Side-chain substitutions in a minibinder against YbaK

The target is the Cys-tRNA(Pro)/Cys-tRNA(Cys) deacylase YbaK: MAIENVREHLKKYNKDNDIVELKTSSATVELAAQALNVEPARIAKTLALRKGDEIILLVAAGDAKIDNTKFKNEFKSKVKMLDADETFEWTGHKVGGVCPFGLKNKLPIYLDISLKRFNTVFPACGSSNSVIELTCEELNMLSSSEKWVDVCKNWEQK

The starting design is a minibinder of 66 residues: QFLLDANGRLSEAEKERLGRQYRADPAAEEHLYTAAEWFGEEPDDDPDDDELNQMLELFRYIKAQQ

The predicted pose of the binder on its target:
Amino acid sequence: MAIENVREHLKKYNKDNDIVELKTSSATVELAAQALNVEPARIAKTLALRKGDEIILLVAAGDAKIDNTKFKNEFKSKVKMLDADETFEWTGHKVGGVCPFGLKNKLPIYLDISLKRFNTVFPACGSSNSVIELTCEELNMLSSSEKWVDVCKNWEQK
Amino acid sequence: QFLLDANGRLSEAEKERLGRQYRADPAAEEHLYTAAEWFGEEPDDDPDDDELNQMLELFRYIKAQQ
């Protein structure tokens, strides 16, 4: 199961016991924010994207939207999202539980600066009802991210 | 496969057909919600991203049925 791969990954950092399995769905930003009683902006959402011939992961705040111009300037490619089958095939995670941990394939991971507004954020953990609370430093370390990027809009107003 | 109107938008018949198809498949429906979460609910003005714009058009159609 994808959550068990996430547990194995997080165990290397002594964080496997910090996973929260919710009684309700966290498959969307809205559902996760409701279940945790936090602002949607504190949800760390993850998207699998095609950058040219390469698959990458982008992690951003729940209220952030991709800015096509910023993305193109950073990655020198138009953004293209994977469909649900491709997402599962490349990440080992189903849509609703995609996260930068316990991945089936080694994929480049980028963290958006929209997340840095907060002391802690809540990424998923490989299922539609699992999350973990991490600082940005922990998220960076546990995801082995390539770098922080600025490719989103609509978050700078708060 | 898509029935398009004179402006290159999904026809009402195609929206209805695809809407039924997507509601019958929870993974496909979640994918539309993901697109809206990351790109907004309105179509992008980029004319080269027809697939994304069609997905967002379909998302709004499905949401309006609720």

The site on YbaK comprises strand residues, including Lys45, Leu47, Leu58 and Ala60, loops bearing Ile66, Val79, Met81 and Val95, and helical positions such as Val29 and Asn68. The binder meets it mainly through its second helix, with further contacts from the following loop. Every complex described here is a computed model, and every outcome is a prediction drawn from such models, not a measurement. Each trial alters the best design so far, called the parent, and is compared with it.

1. The first substitution is tryptophan 38 to leucine. The binder's Trp38 lies against target Lys45, Thr46, Leu47, Leu58, Ala60 and Ile66, and shares a main-chain hydrogen bond with Ile66. The predicted verdict is an impaired binder. The variant cannot be placed reliably, but leucine is probably too small to cover the surface that the indole ring spans.

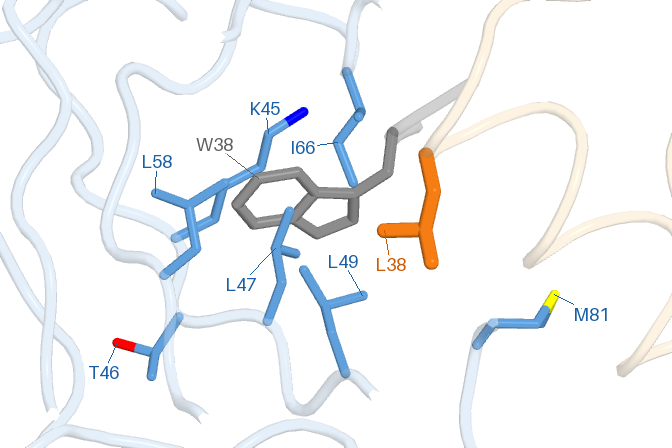
Tryptophan 38 to leucine, with the old side chain gray, the new one orange and target residues, including Leu47, Leu58 and Ile66, blue. Only one of the repeated predictions is pictured each time, with dashes for its possible hydrogen bonds; the text follows the consensus of the predictions, so the two can differ.

2. Glutamate 37 to isoleucine is paired with tryptophan 38 to histidine. Next to the tryptophan, Glu37 touches target Val29 and hydrogen-bonds to its backbone, while its own backbone bonds to Lys45 and Lys65. Per the model, the pair probably impairs recognition severely. No dependable pose emerges; losing a hydrogen-bonding carboxylate and a large ring together is a plausible cause.

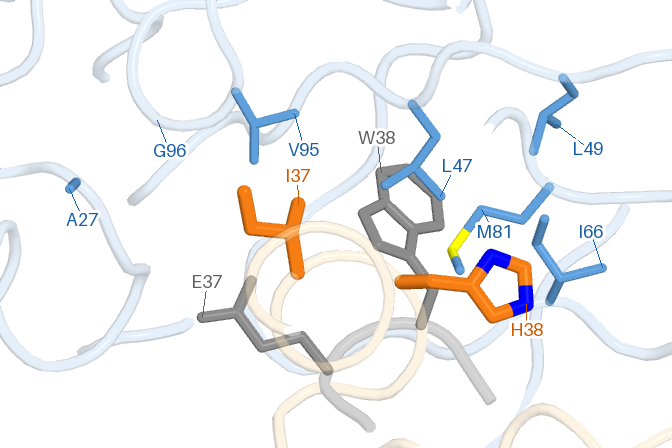
Glutamate 37 to isoleucine and tryptophan 38 to histidine, with target Leu47, Ile66, Met81 and Val95.

3. Glutamate 30 to valine and threonine 34 to phenylalanine alter second-helix residues that touch target Val95 and Met81, respectively. In predicted binding, the result is parity with the parent. Val30 adds target Ala27, and Phe34 adds Leu47 and Val95. Binder His31 and Ala36 also gain contacts, but the following loop loses hydrogen bonds to target Asn68 and Lys78, so gains and losses may cancel.

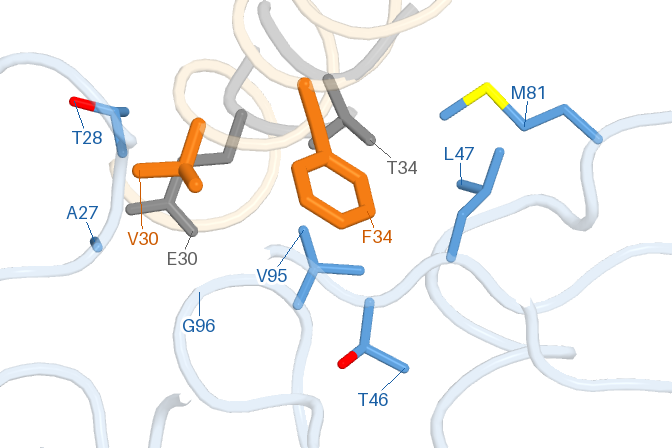
Glutamate 30 to valine and threonine 34 to phenylalanine, with target Ala27, Leu47, Met81 and Val95.

4. Phenylalanine 39 to aspartate replaces a ring at the end of the second helix that rests on target Leu47, Ile66, Val79 and Met81. The computed verdict is a weaker binder. Its placement is uncertain, though a short, charged side chain would presumably suit these nonpolar neighbors poorly.

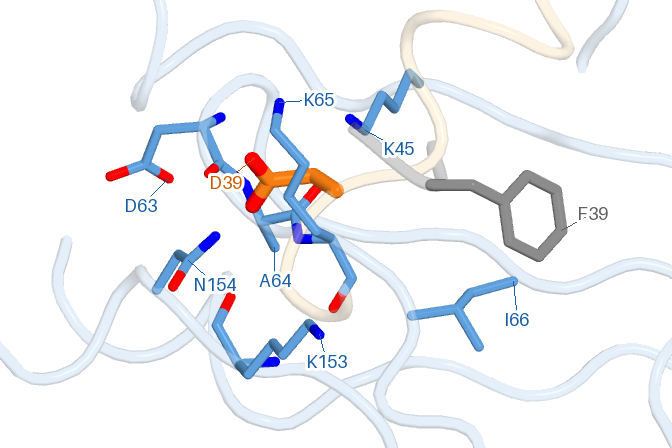
Phenylalanine 39 to aspartate, overlaid on the parent's pose, with target Lys45, Lys65 and Ile66.

5. Glutamate 37 to tyrosine comes with glycine 40 to glutamate. Glu37 bonds to the backbone of target Val29, whereas Gly40, in the loop, only grazes Lys65. The model indicates that recognition is probably much impaired, and offers no trustworthy pose. Tyrosine may fail to replace the carboxylate, or the loop may need glycine's flexibility; the trial cannot separate the two.

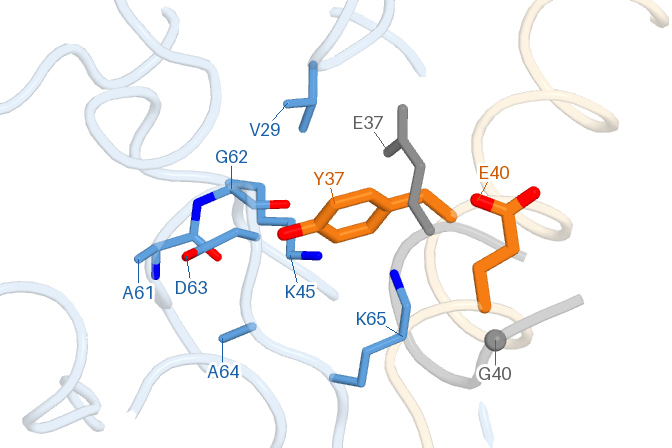
Glutamate 37 to tyrosine and glycine 40 to glutamate, overlaid on the parent's pose, with target Val29, Lys45 and Lys65.

6. Tryptophan 38 to histidine and phenylalanine 39 to histidine exchange adjacent rings that both touch target Leu47 and Ile66. Predicted binding shows a loss relative to the parent. The new contacts are unresolved, but the smaller, more polar imidazoles seem poor substitutes, suggesting that aromaticity alone is insufficient.

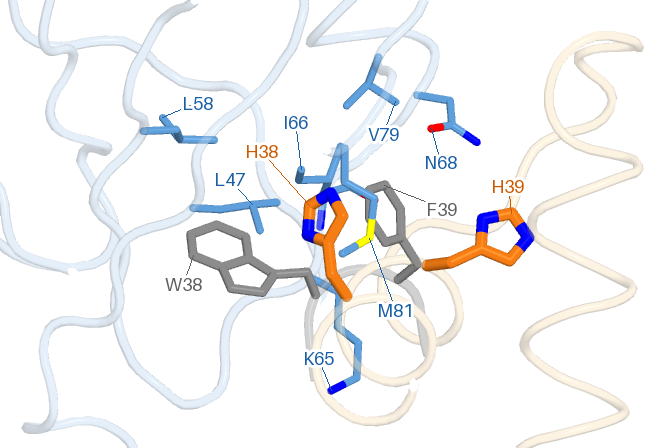
Tryptophan 38 and phenylalanine 39 each to histidine, overlaid on the parent's pose, with target Leu47, Ile66, Val79 and Met81.

7. Glutamate 30 to leucine is combined with histidine 31 to glutamine. In the parent, Glu30 meets target Val95, and His31 meets Met81 and Asp83. The predicted verdict is a greatly improved binder, and both substitutions are carried forward. Leu30 touches target Ala27 as well as Val95, while Gln31 adds Ala84 and Val95 and hydrogen-bonds to Thr87 and the backbone of Leu82. Elsewhere, binder Tyr33 reaches target Thr28, Trp38 reaches Val59 and Asp49 forms a salt bridge with Lys80, although Asp48 loses its bond to Lys78. Leucine plausibly suits its nonpolar partners better than glutamate does, but this trial alone cannot assign the credit.

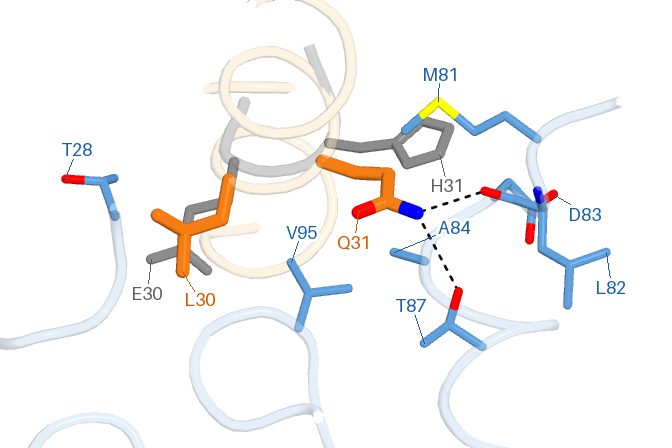
Glutamate 30 to leucine and histidine 31 to glutamine, with target Met81, Leu82, Thr87 and Val95.

8. Aspartate 49 to asparagine alters the loop residue paired with target Lys80, and leucine 52 to isoleucine alters a third-helix residue that just brushes Met81. Per the model, the pair probably enhances recognition, and the variant becomes the parent. Asn49 trades the salt bridge for a hydrogen bond to target Asn68, and Ile52 settles against Val79. Binder Asp48 gains a salt bridge with target Lys72 and contact with Lys78, while the recent contacts with Ala84 and Thr28 lapse. A better-seated loop may explain the gain, through either substitution or both.

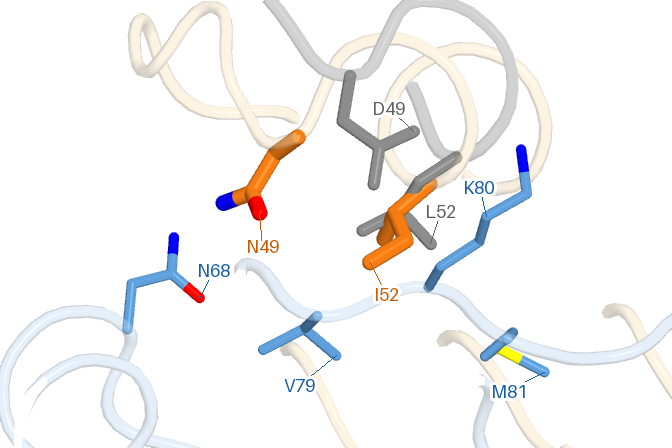
Aspartate 49 to asparagine and leucine 52 to isoleucine, with target Asn68, Val79, Lys80 and Met81.

9. Asparagine 7 to lysine changes a loop residue with no lasting target contact. Computed binding comes out level with the parent, which is retained. Lys7 also stays clear of the target, and a salt bridge between binder Glu51 and target Lys80 disappears at no evident cost.

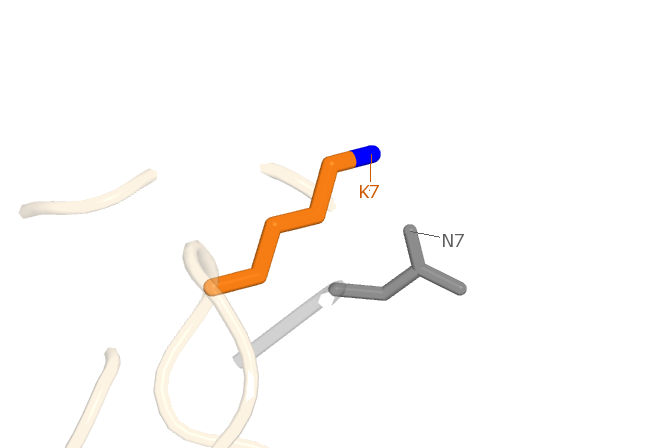
Asparagine 7 to lysine, with the parent overlaid on the new pose and no target residue near enough to draw.

10. Glutamine 31 to histidine restores the starting residue. Gln31 touches target Met81, Asp83 and Val95 and bonds to the backbone of Leu82. The predicted verdict is an equivalent binder, so glutamine stays. Histidine keeps these interactions and adds Ala84. Because the two appear interchangeable, Leu30 is the likelier source of the gain in trial 7; the valine of trial 3 may have been too short, or offset by Phe34.

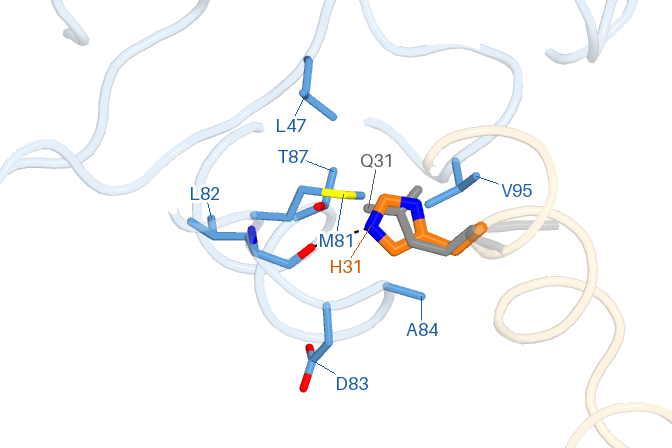
Glutamine 31 to histidine, with target Met81, Leu82, Asp83, Ala84 and Val95.

11. Aspartate 5 to proline falls in a loop near the binder's amino terminus, at a position with no persistent hold on the target. According to the model, it probably enhances recognition, and it is carried forward. Pro5 makes no stable contact either, so the contacts do not explain the result. Stiffening of the loop is one possibility.

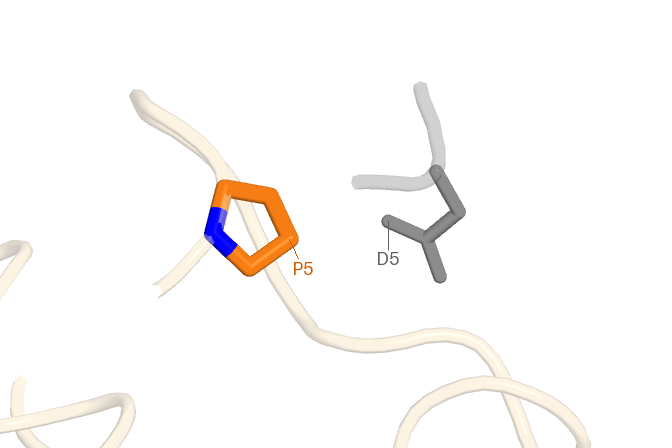
Aspartate 5 to proline, with the parent overlaid on the new pose and no target residue near enough to draw.

12. Tryptophan 38 to glutamate replaces the ring lying across the target's strands and Ile66. For predicted binding, the result is a large loss relative to the parent. Glu38 forms a salt bridge with target Lys45, touches Leu47 and bonds to the backbone of Ile66, but leaves Thr46, Leu58, Val59 and Ala60. Binder Ala35 and Glu37 lose contacts too. An ion pair apparently cannot repay the loss of broad nonpolar packing.

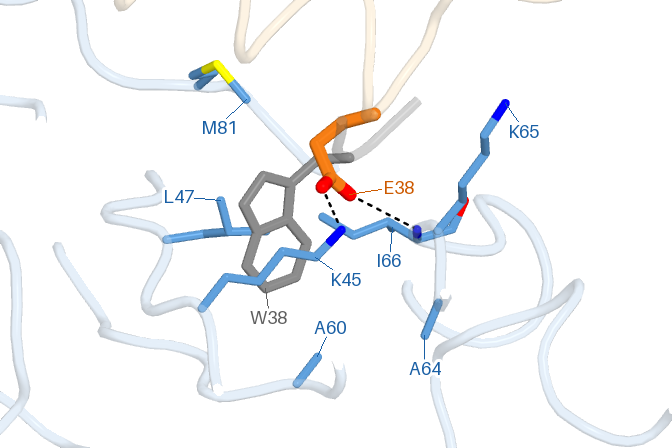
Tryptophan 38 to glutamate, with target Lys45, Leu47, Ala60 and Ile66.

13. Alanine 27 to aspartate changes a second-helix residue that skims target Ala84 and Val95. The computed verdict is an equivalent binder, and the parent stands. Asp27 makes only glancing contact with those residues and Lys94, probably too little for its charge to matter.

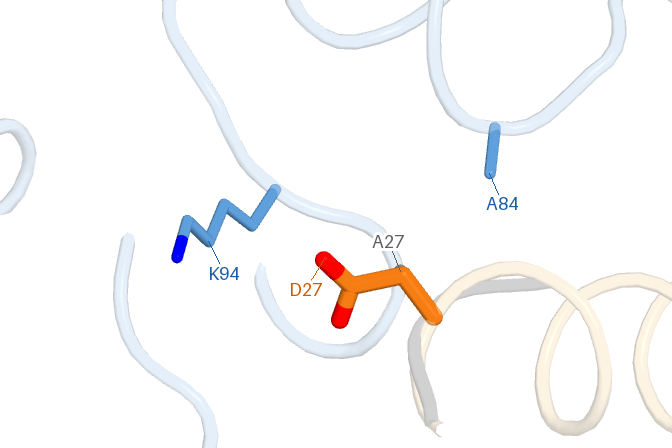
Alanine 27 to aspartate, with target Ala84 and Lys94.

14. Alanine 35 to tryptophan enlarges a second-helix side chain resting on target Met81. Per the model, this probably impairs recognition. Trp35 still touches Met81, but binder Gln31 and Thr34 no longer do, although Gln31 picks up Ala84. The bulky ring seems to keep its neighbors away from the methionine.

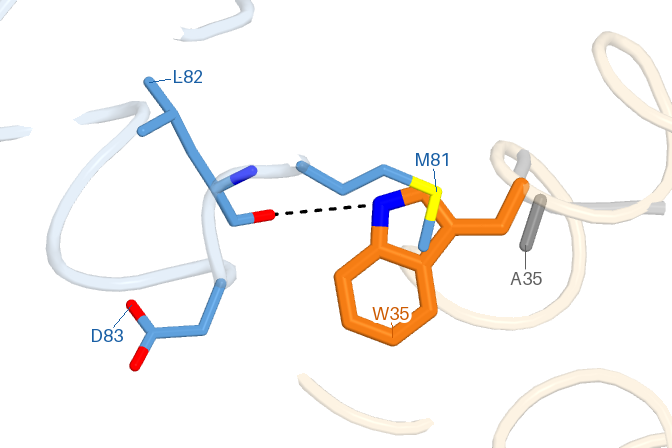
Alanine 35 to tryptophan, with target Met81, Leu82 and Asp83.

15. Tryptophan 38 to aspartate and isoleucine 52 to arginine replace residues lying on the target's strands and on Val79, respectively. Predicted binding falls far below that of the parent. Asp38 pairs with target Lys45 and keeps Leu47 and the main-chain bond to Ile66, but loses the remaining packing. Arg52 shifts to target Met81, and among other rearrangements binder Asp48 loses its salt bridge. Given trial 12, the acid at position 38 could suffice, though arginine's share is unknown.

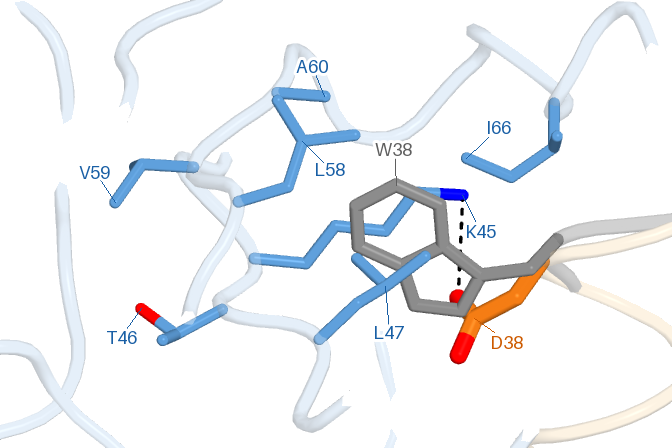
Tryptophan 38 to aspartate, with target Lys45, Leu47, Leu58 and Ile66.

16. Glutamate 37 to proline accompanies phenylalanine 39 to isoleucine. Glu37 engages target Thr28, Val29, Lys45 and Lys65, while Phe39 covers Ile66, Val79 and Met81. The predicted verdict is a severely impaired binder, with no well-defined pose. Proline removes the carboxylate and may distort the helix beside Trp38, and isoleucine may not fill the ring's place.

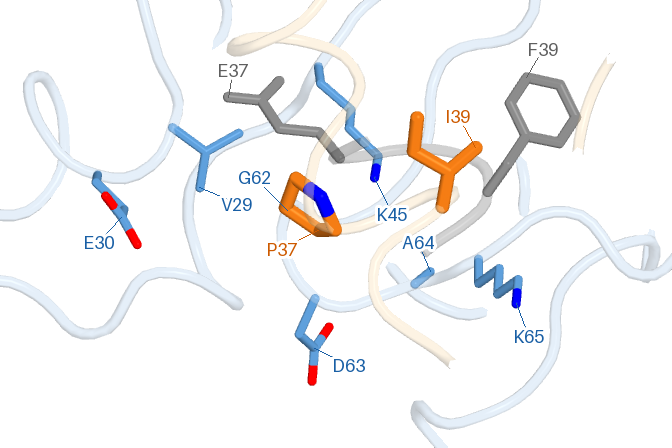
Glutamate 37 to proline and phenylalanine 39 to isoleucine, with target Val29, Lys45 and Lys65.

17. Aspartate 44 to asparagine is made with isoleucine 52 to methionine. Asp44, in the loop, scarcely reaches target Asn68, and Ile52 sits on Val79. The model suggests that the pair probably impairs recognition. Asn44 holds no regular contact, Met52 moves to target Met81, and binder Asp48 loses its salt bridge to Lys72, although Tyr33 regains target Thr28. The resemblance to trial 15 suggests that Ile52 helps position the loop, but neither trial isolates it.

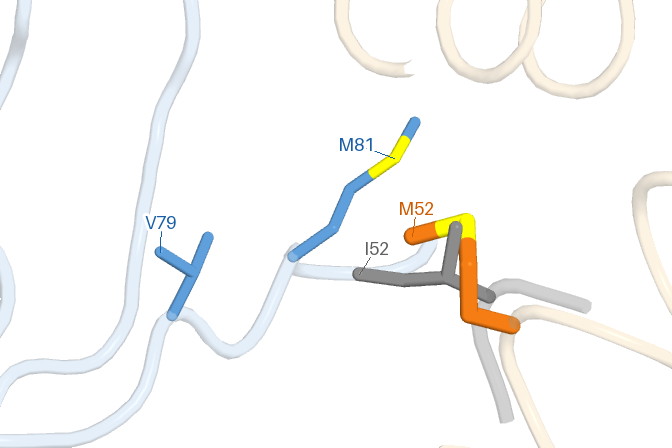
Isoleucine 52 to methionine, with target Val79 and Met81.

The best design overall is that of trial 11: QFLLPANGRLSEAEKERLGRQYRADPAAELQLYTAAEWFGEEPDDDPDNDEINQMLELFRYIKAQQ

It carries aspartate 5 to proline, glutamate 30 to leucine, histidine 31 to glutamine, aspartate 49 to asparagine and leucine 52 to isoleucine. It is predicted to bind far better than the starting design, and its interface is modeled with confidence.

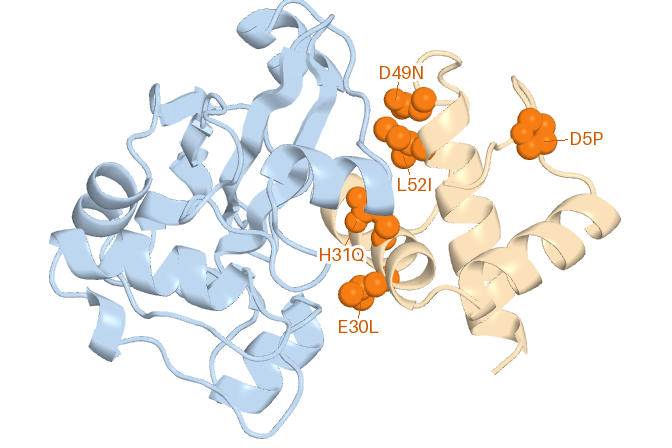
The whole final complex, with the target pale blue, the binder pale orange and side chains that differ from the start as orange spheres.

The predictions favor a binder anchored by positions 37 to 39: a glutamate that bonds to the backbone of target Val29, a tryptophan spread over the strands, and a phenylalanine against Ile66, Val79 and Met81. The evidence is firmest for Trp38 and least direct for Glu37, which is never changed alone. Along the same helix, they favor leucine at 30 against target Ala27 and Val95, glutamine or histidine at 31 to bond with the backbone of Leu82, and a small residue at 35 beside Met81. Beyond it, they favor Asn49 and Ile52 together, facing target Asn68 and Val79, with binder Asp48 paired to Lys72; Pro5 is favored for reasons the contacts do not reveal. They disfavor smaller or charged replacements for the anchoring rings, even where a salt bridge results, as well as bulk at 35 and, more tentatively, long flexible side chains at 52.